A tryptophan, the only one in its chain, sits among tyrosines, glutamines and aliphatic side chains on a helical surface of the target, an EexN family lipoprotein from Undibacterium. The binder is a helical minibinder of 81 residues.

Target sequence: MKNTKQILKHLLLLTIASIAACSKPYEPKTIKYYAEHIAEAKLLVDKCVPQREKIVGYVNTPQGLDCNNAIEAYQNDQWDQYQKKLQESVNKFKRPFVAPK

Starting binder: SEAEELLEAFSDDDEQYFALEFLEAQERLPESVRRNFKLFQAAMKLSEEVLDALDSDEVDIEKLEEIAQAAQKVEKRARNS

A model of the two together, with the target as the first chain:
């Protein structure tokens, strides 16, 4: 009689399938992670910005949070690079100036 | 805007030098532009045009004024969307 072995095998397969079917939920990466992996951030931004425009409530999903974190890191990186290049260009004129507040 | 007023108040190369340092003092991307990715992309394209103008043999004040006006339009669109 092979019933108990087959039953155990089916229970084991169901357990494994349940673990695989309950694969780790989508976990958004942090702004810090994307700041350290800008190429990955840019790739995600290119995919997720169109979805953000189409899907109502996207920002309330894990995918939407991941997208927003990647966007923020990418924007900070791009703005920082611009500011560095601007400073280098201004330095060519070598004009000391303290802007009024 | 204050940037446009400062640009008009100065002459020649000193005006351009001061205007460039004033534009450098804008350290933060406006929040309205950050919230709208299309407006962010437009702002970065305008920033690239600033760098191109600075690389020319003569700094182009007309171009810098055009960029300042375009930046105001970007901010206005962000407020209206």
């Amino acid at each position: 009689m092979k019933n108990t072995k087959q039953i155990l095998k089916h229970l084991l397969l169901l357990t494994i399938a349940s673990i695989a079917a309950c694969s780790k939920p989508y976990e958004p990466k942090t702004i810090k992670y994307y700041a350290e992996h800008i190429a990955e951030a840019k790739l995600l931004v290119d995919k997720c910005v169109p979805q953000r425009e189409k899907i109502v409530g996207y920002v309330n999903t894990p995918q939407g949070l991941d997208c927003n974190n990647a966007i923020e890191a990418y924007q900070n990186d791009q703005w920082d690079q611009y500011q560095k290049k601007l400073q280098e260009s201004v330095n060519k004129f070598k004009r000391p100036f303290v802007a009024p507040k | 805007s204050e940037a446009e007023e400062l640009l008009e108040a100065f002459s020649d190369d000193d005006e351009q030098y001061f205007a460039l340092e004033f534009l450098e003092a804008q350290e933060r991307l406006p929040e309205s532009v950050r919230r709208n990715f299309k407006l962010f992309q437009a702002a970065m394209k305008l920033s690239e045009e600033v760098l191109d103008a600075l690389d020319s043999d003569e700094v182009d004040i007309e171009k810098l004024e055009e960029i300042a006006q375009a930046a105001q339009k970007v901010e206005k669109r962000a407020r209206n969307s």

All structures here are models, and every effect on binding is computed rather than measured. Each step edits the current lead, initially the starting binder, which has no reliably placed binding pose.

Step 1 makes L29→D + M44→A + S47→K, and predicted affinity falls. The edits remove hydrophobic bulk and add charge across helices 1 and 2. Neither version docks convincingly, so contacts cannot explain the drop.

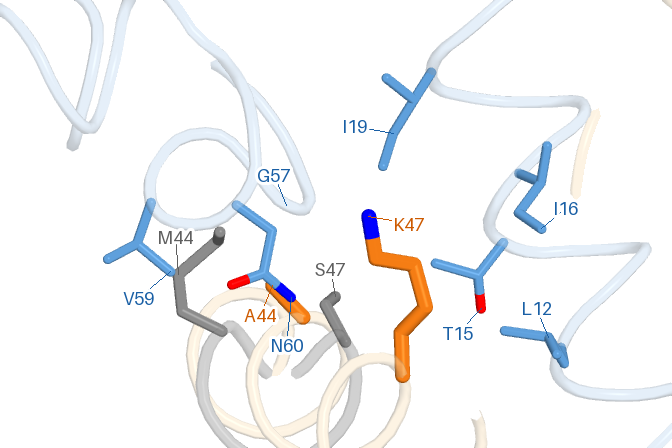
M44→A and S47→K near target I16, I19 and V59, with the old binder laid onto the new pose; old side chains are gray, new ones orange and target residues blue. In every panel, a dashed line is a polar contact in that particular model; some don't hold up in repeat predictions, and the text doesn't count them.

Step 2, Y17→F + L20→Y, is predicted to destabilize the complex. Helix 1 loses a hydroxyl at one position and gains an aromatic ring at another, but the pose remains too uncertain to interpret. The starting binder stays the lead.

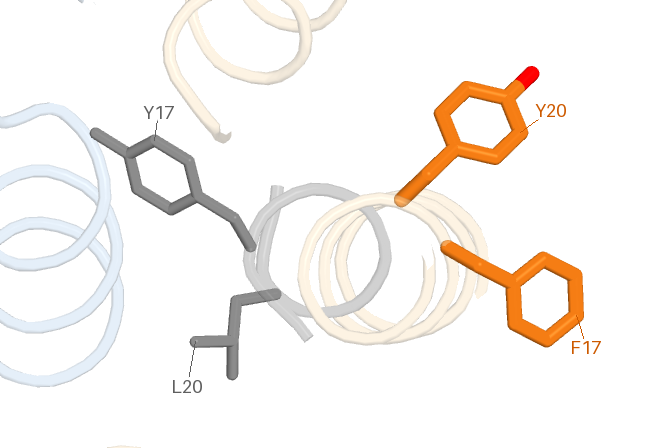
Y17→F and L20→Y, with the old binder laid onto the new pose and no target residue close enough to draw.

With E21→A + E24→K in step 3, predicted affinity rises. The binder now settles into a defined pose, although neither new helix 1 residue touches the target consistently. Reducing the negative charge of this acidic helix may help indirectly. Both edits enter the current lead.

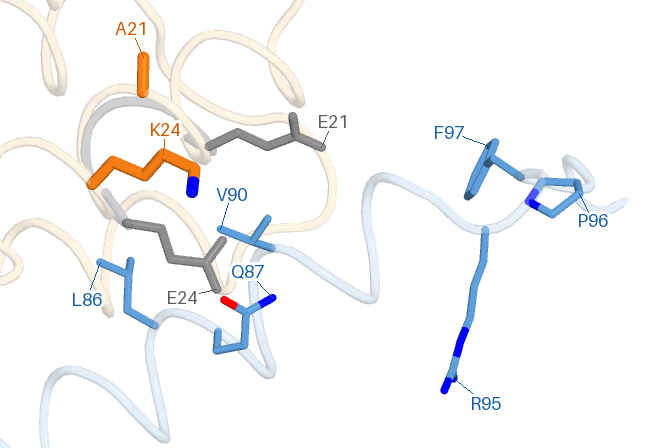
E21→A and E24→K, with target L86, V90, R95 and F97.

Step 4 tries L23→K + S47→Y + L54→G, which is predicted to destabilize the complex. In the lead, L23 has no persistent contact, S47 lies against target Y82, and L54 meets target S89 and F93. The variant has no dependable pose. Tyrosine may crowd Y82, while glycine removes a hydrophobic side chain and tends to loosen helices.

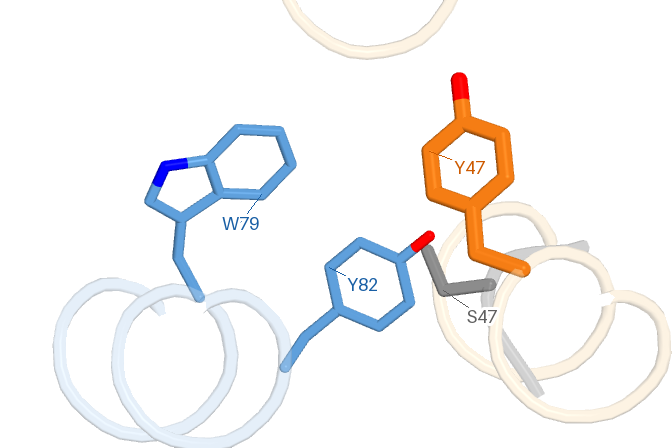
S47→Y, with target W79 and Y82.

For step 5, L29→K + F40→L + L54→F, predicted affinity falls sharply. All three positions had been in contact: L29 with target W79, F40 with target Y74, Q75 and Q78, and L54 with target S89 and F93. The pose becomes uncertain, possibly because so much nonpolar packing is reshaped at once.

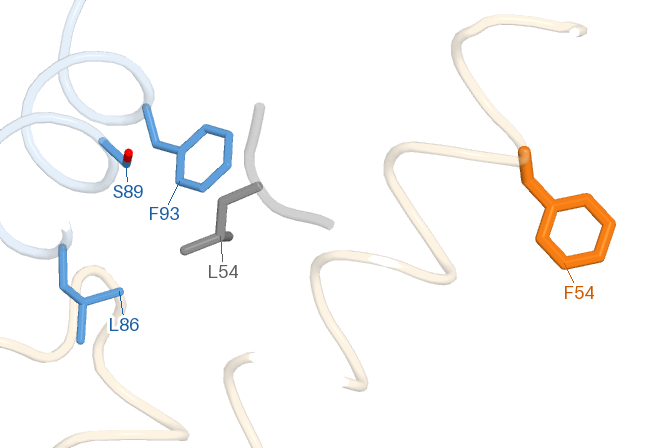
L54→F with target L86, S89 and F93, the variant laid onto the earlier pose.

Step 6 combines Q26→F + R34→K + F37→G and is predicted to destabilize the complex severely. In the lead, the Q26 backbone hydrogen-bonds to target W79 and Q83, loop residue R34 bonds to target Q75 and N76, and F37 covers target V45, V49 and I71. No clear pose survives. Lysine offers fewer hydrogen bonds than arginine and glycine leaves the hydrophobic patch bare, but their effects cannot be separated.

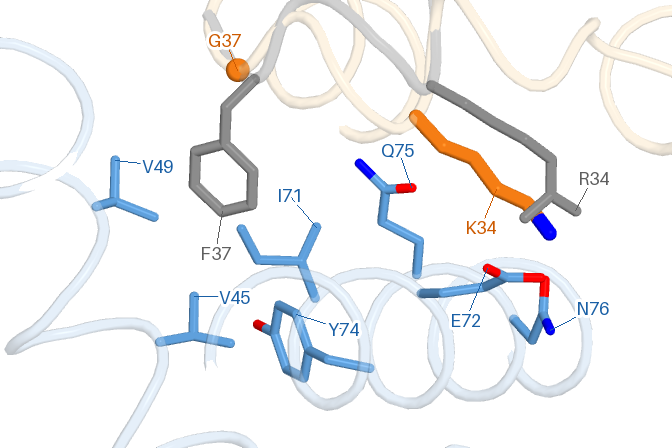
R34→K and F37→G with target V45, V49, I71, Q75 and N76, the variant laid onto the earlier pose.

Step 7 is F37→R alone, and predicted affinity falls steeply. The ring on helix 2 that rested on target V45, V49 and I71 becomes a charged group, and the model can no longer place the binder reliably. This greasy patch probably cannot compensate for stripping water from a charge.

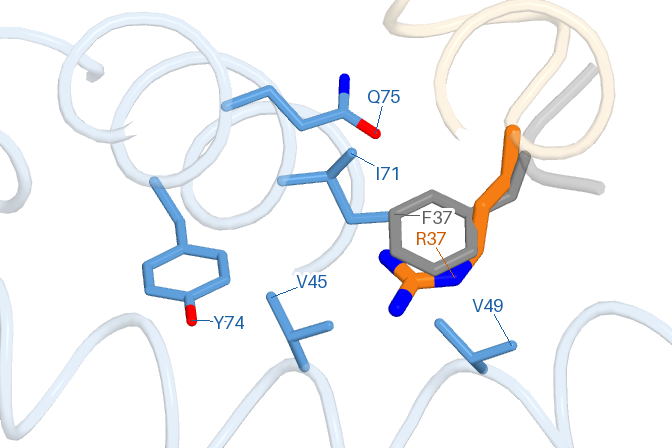
F37→R, with target V45, V49, I71, Y74 and Q75.

P30→A, in step 8, is predicted to stabilize the complex. The proline had no lasting contact and the alanine only grazes target W79, but the pose shifts. Binder E27 now lies against target W79 and Y82 and hydrogen-bonds to Y82. Meanwhile, binder Q26 loses its bond to target Q83, L29 leaves target W79, and F40 leaves target Y74. Removing proline may let the end of helix 1 sit more comfortably. A30 joins the lead.

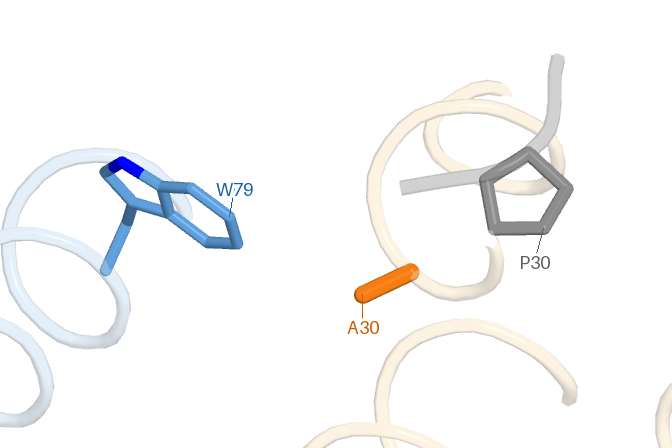
P30→A beside target W79, with the old binder laid onto the new pose.

Step 9 tests F40→R, and predicted affinity falls a long way. F40 had been resting on target Q75, whereas the arginine variant lacks a trustworthy pose. Although glutamine is polar, a flat, neutral ring seems to suit this spot better than a flexible cation.

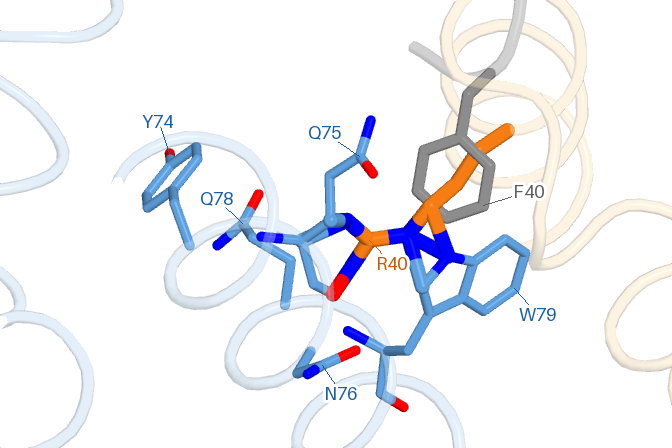
F40→R, with target Y74, Q75, Q78 and W79.

In step 10, R34→Y + M44→Q + D55→N is predicted to destabilize the complex greatly. R34 had formed a salt bridge with target E72 and hydrogen bonds to target Q75 and N76. M44 had nestled against target W79 and Y82, and D55 had bonded to target S89. The pose is no longer defined. Tyrosine cannot supply the salt bridge and glutamine is a more polar partner for the rings, so there are several plausible causes.

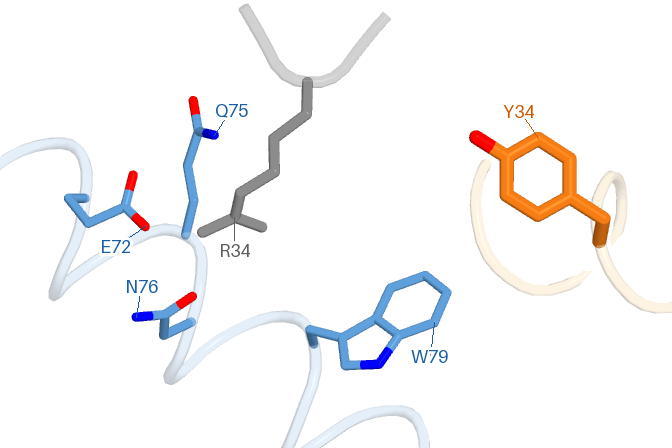
R34→Y with target E72, Q75, N76 and W79, the variant laid onto the earlier pose.

Step 11, E27→D, leaves predicted affinity about level. The shorter acid still touches target W79, but gives up target Y82 and hydrogen-bonds to target Q83 instead. Binder L23 also reaches target L86, and M44 reaches target Q78. The exchanges appear to balance, and the lead keeps E27.

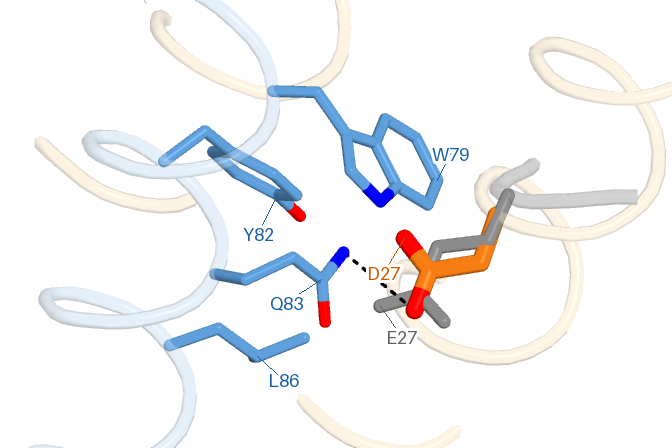
E27→D, with target W79, Y82, Q83 and L86.

Step 12 pairs E31→R + F37→R, and predicted affinity falls heavily. Before the edits, E31 leans on target W79 and F37 on target V45, V49 and Y74; afterwards, docking is uncertain. F37→R was very costly alone in step 7, so this says little about R31.

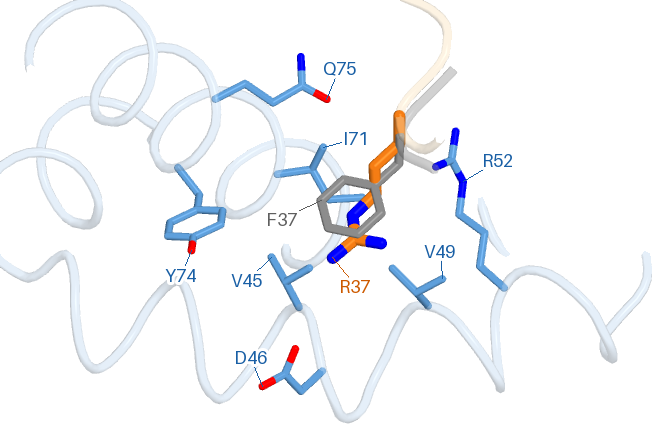
F37→R, with target V45, V49, R52, I71 and Y74.

With S47→A in step 13, predicted affinity is essentially unchanged. Serine and alanine both fit against target Y82, suggesting that the hydroxyl contributes little. The lead stays as it is.

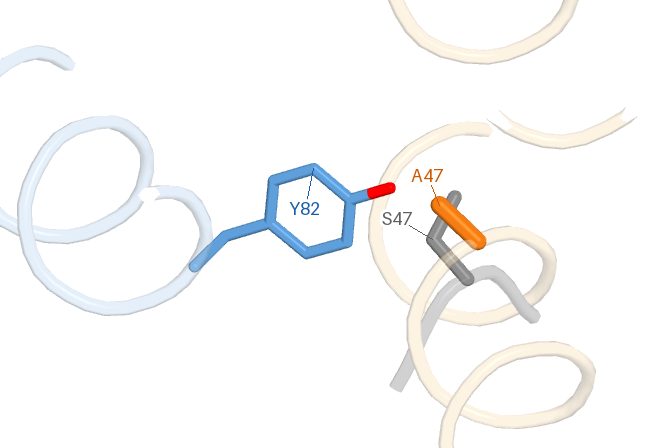
S47→A beside target Y82.

Step 14 makes Q26→L + E31→R + S47→A, which is predicted to stabilize the complex substantially. Position 26 has no regular contact before or after, position 31 stays on target W79, and position 47 stays on target Y82. Binder F37 adds a contact with target Q75. Such modest changes do not explain the gain well. Since S47→A was neutral alone, the other edits are likelier sources: arginine can form a cation–π interaction with tryptophan, and leucine may steady helix 1. Neither is isolated, and all three pass into the lead.

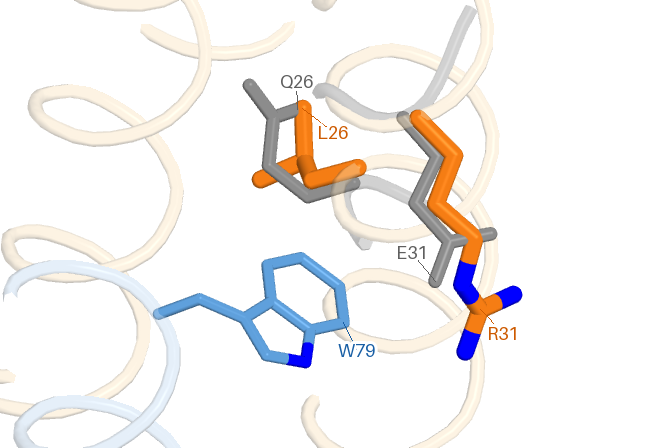
E31→R and Q26→L, with target W79.

After F37→M + K38→H in step 15, predicted affinity falls markedly. Methionine touches the same target residues as the ring did: V45, V49, Y74 and Q75. Histidine meets target V49 but replaces lysine's salt bridge to target E53 with a hydrogen bond. Despite some new contacts elsewhere, binder R34 loses its salt bridge to target E72, Q41 its bond to target Q78, and L23 its contact with target Y82. Weaker charge pairing, a floppier side chain at 37, or both could be responsible.

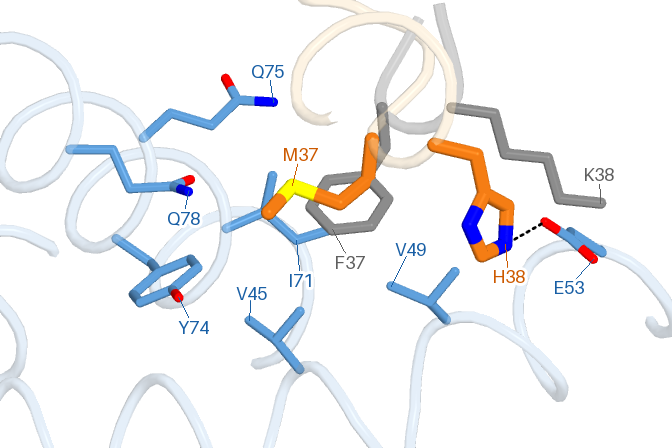
F37→M and K38→H, with target V45, V49, E53, Y74 and Q75.

Step 16, E48→I + L51→Q, is predicted to destabilize the complex. Position 48 only brushes target Y82 in either form. Glutamine at 51 retains leucine's contacts with target Y82, K85 and L86 and adds a hydrogen bond to the Y82 backbone. That bond may not repay the cost of putting an amide in a largely nonpolar spot, though I48 could also contribute. The lead is unchanged.

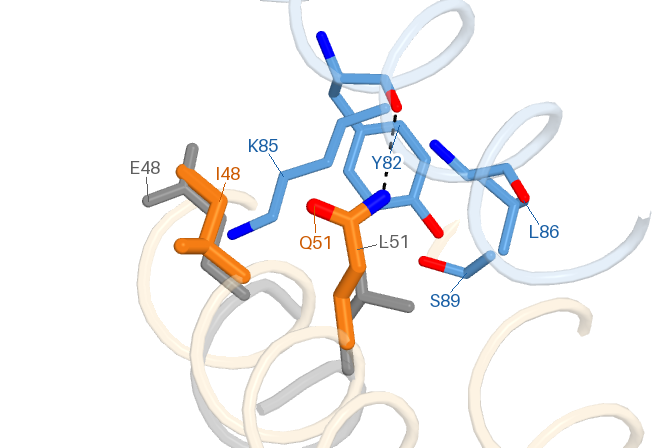
L51→Q and E48→I, with target Y82, K85, L86 and S89.

Predicted affinity falls with F37→V + Q41→S in step 17. Serine preserves the hydrogen bond to target Q78. Valine touches target V49 and I71 but misses V45, Y74 and Q75, and binder K38 loses its salt bridge to target E53. New contacts, from binder F40 to target Q78 and binder D52 to target K85, apparently do not compensate. Valine may simply be too small to span the patch.

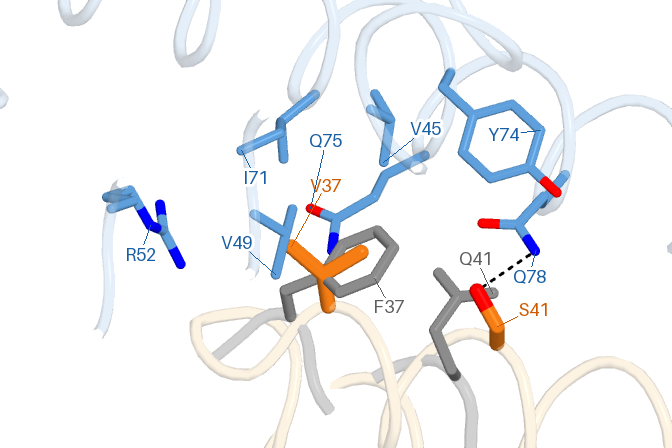
F37→V and Q41→S, with target V45, V49, I71, Y74 and Q78.

Step 18 introduces F37→P, and this is predicted to destabilize the complex. Proline contacts target V49, R52 and I71, giving up V45, Y74 and Q75. The binder's R35 backbone gains a bond to target R52 and F40 reaches target Q78, but the links from K38 to target E53 and Q41 to target Q78 disappear. The ring at 37 seems both to cover the patch and to position its neighbours, and it stays in the lead.

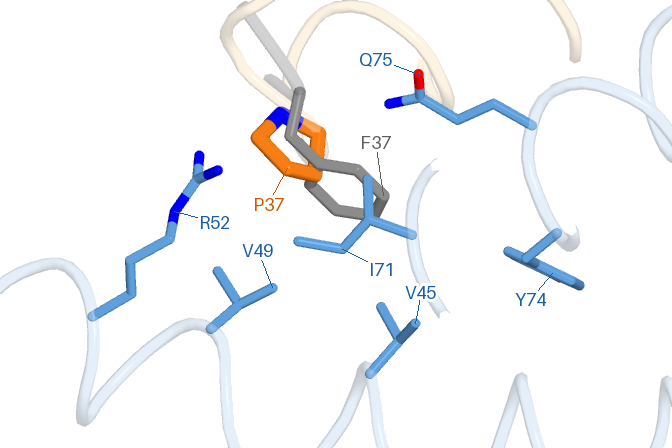
F37→P, with target V45, V49, R52, I71 and Y74.

Step 19 makes E27→F + R31→Y, and predicted affinity falls drastically. Both original residues lie against target W79, and E27 also touches and hydrogen-bonds to target Y82. The variant has no credible pose. Phenylalanine cannot make that bond, and two bulky rings may crowd the tryptophan rather than stack on it.

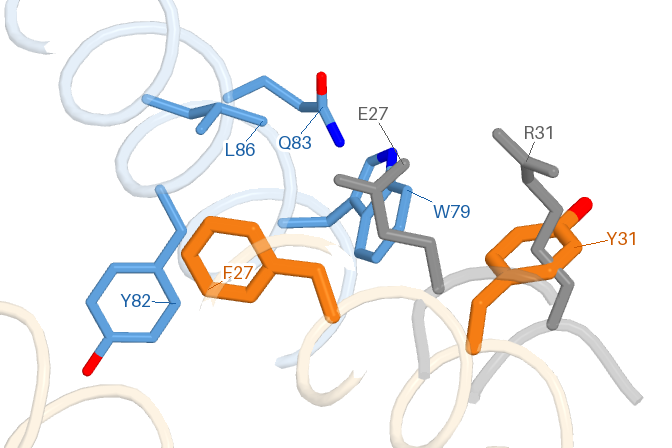
E27→F and R31→Y, with target W79, Y82, Q83 and L86.

The best design is the lead from step 14, carrying E21→A + E24→K + Q26→L + P30→A + E31→R + S47→A. Its interface is confidently modelled, and its predicted affinity is far above that of the start.

Final binder: SEAEELLEAFSDDDEQYFALAFLKALERLARSVRRNFKLFQAAMKLAEEVLDALDSDEVDIEKLEEIAQAAQKVEKRARNS

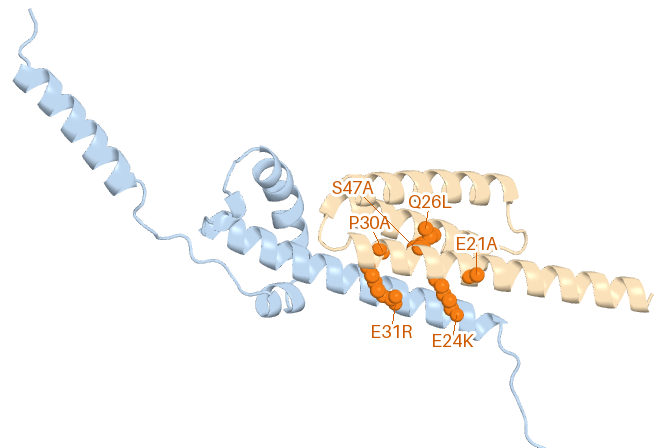
The final complex, with the target pale blue, the binder pale orange and side chains that differ from the start as orange spheres.

For this target, the predictions favor a helix 2 that presents nonpolar side chains along its length. Binder F37 covers target V45, V49, Y74 and Q75, and F40 rests on target Q75; these have the best support from single edits. M44 against target W79 and Y82, L51 against target Y82, K85 and L86, and L54 against target F93 also look worth keeping, though they were only changed in combinations. Position 47 accepts a small residue, serine or alanine, beside target Y82.

Around that packing, the models favor polar partners: R34 for target E72 and N76, K38 for target E53, Q41 for target Q78, and D55 for target S89. On helix 1, they favor an acid at 27, alanine over proline at 30, and less negative charge overall, including R31 beside target W79 as part of a combined gain. They argue against arginine at 37 or 40, shrinking the side chain at 37, and placing aromatics at both 27 and 31.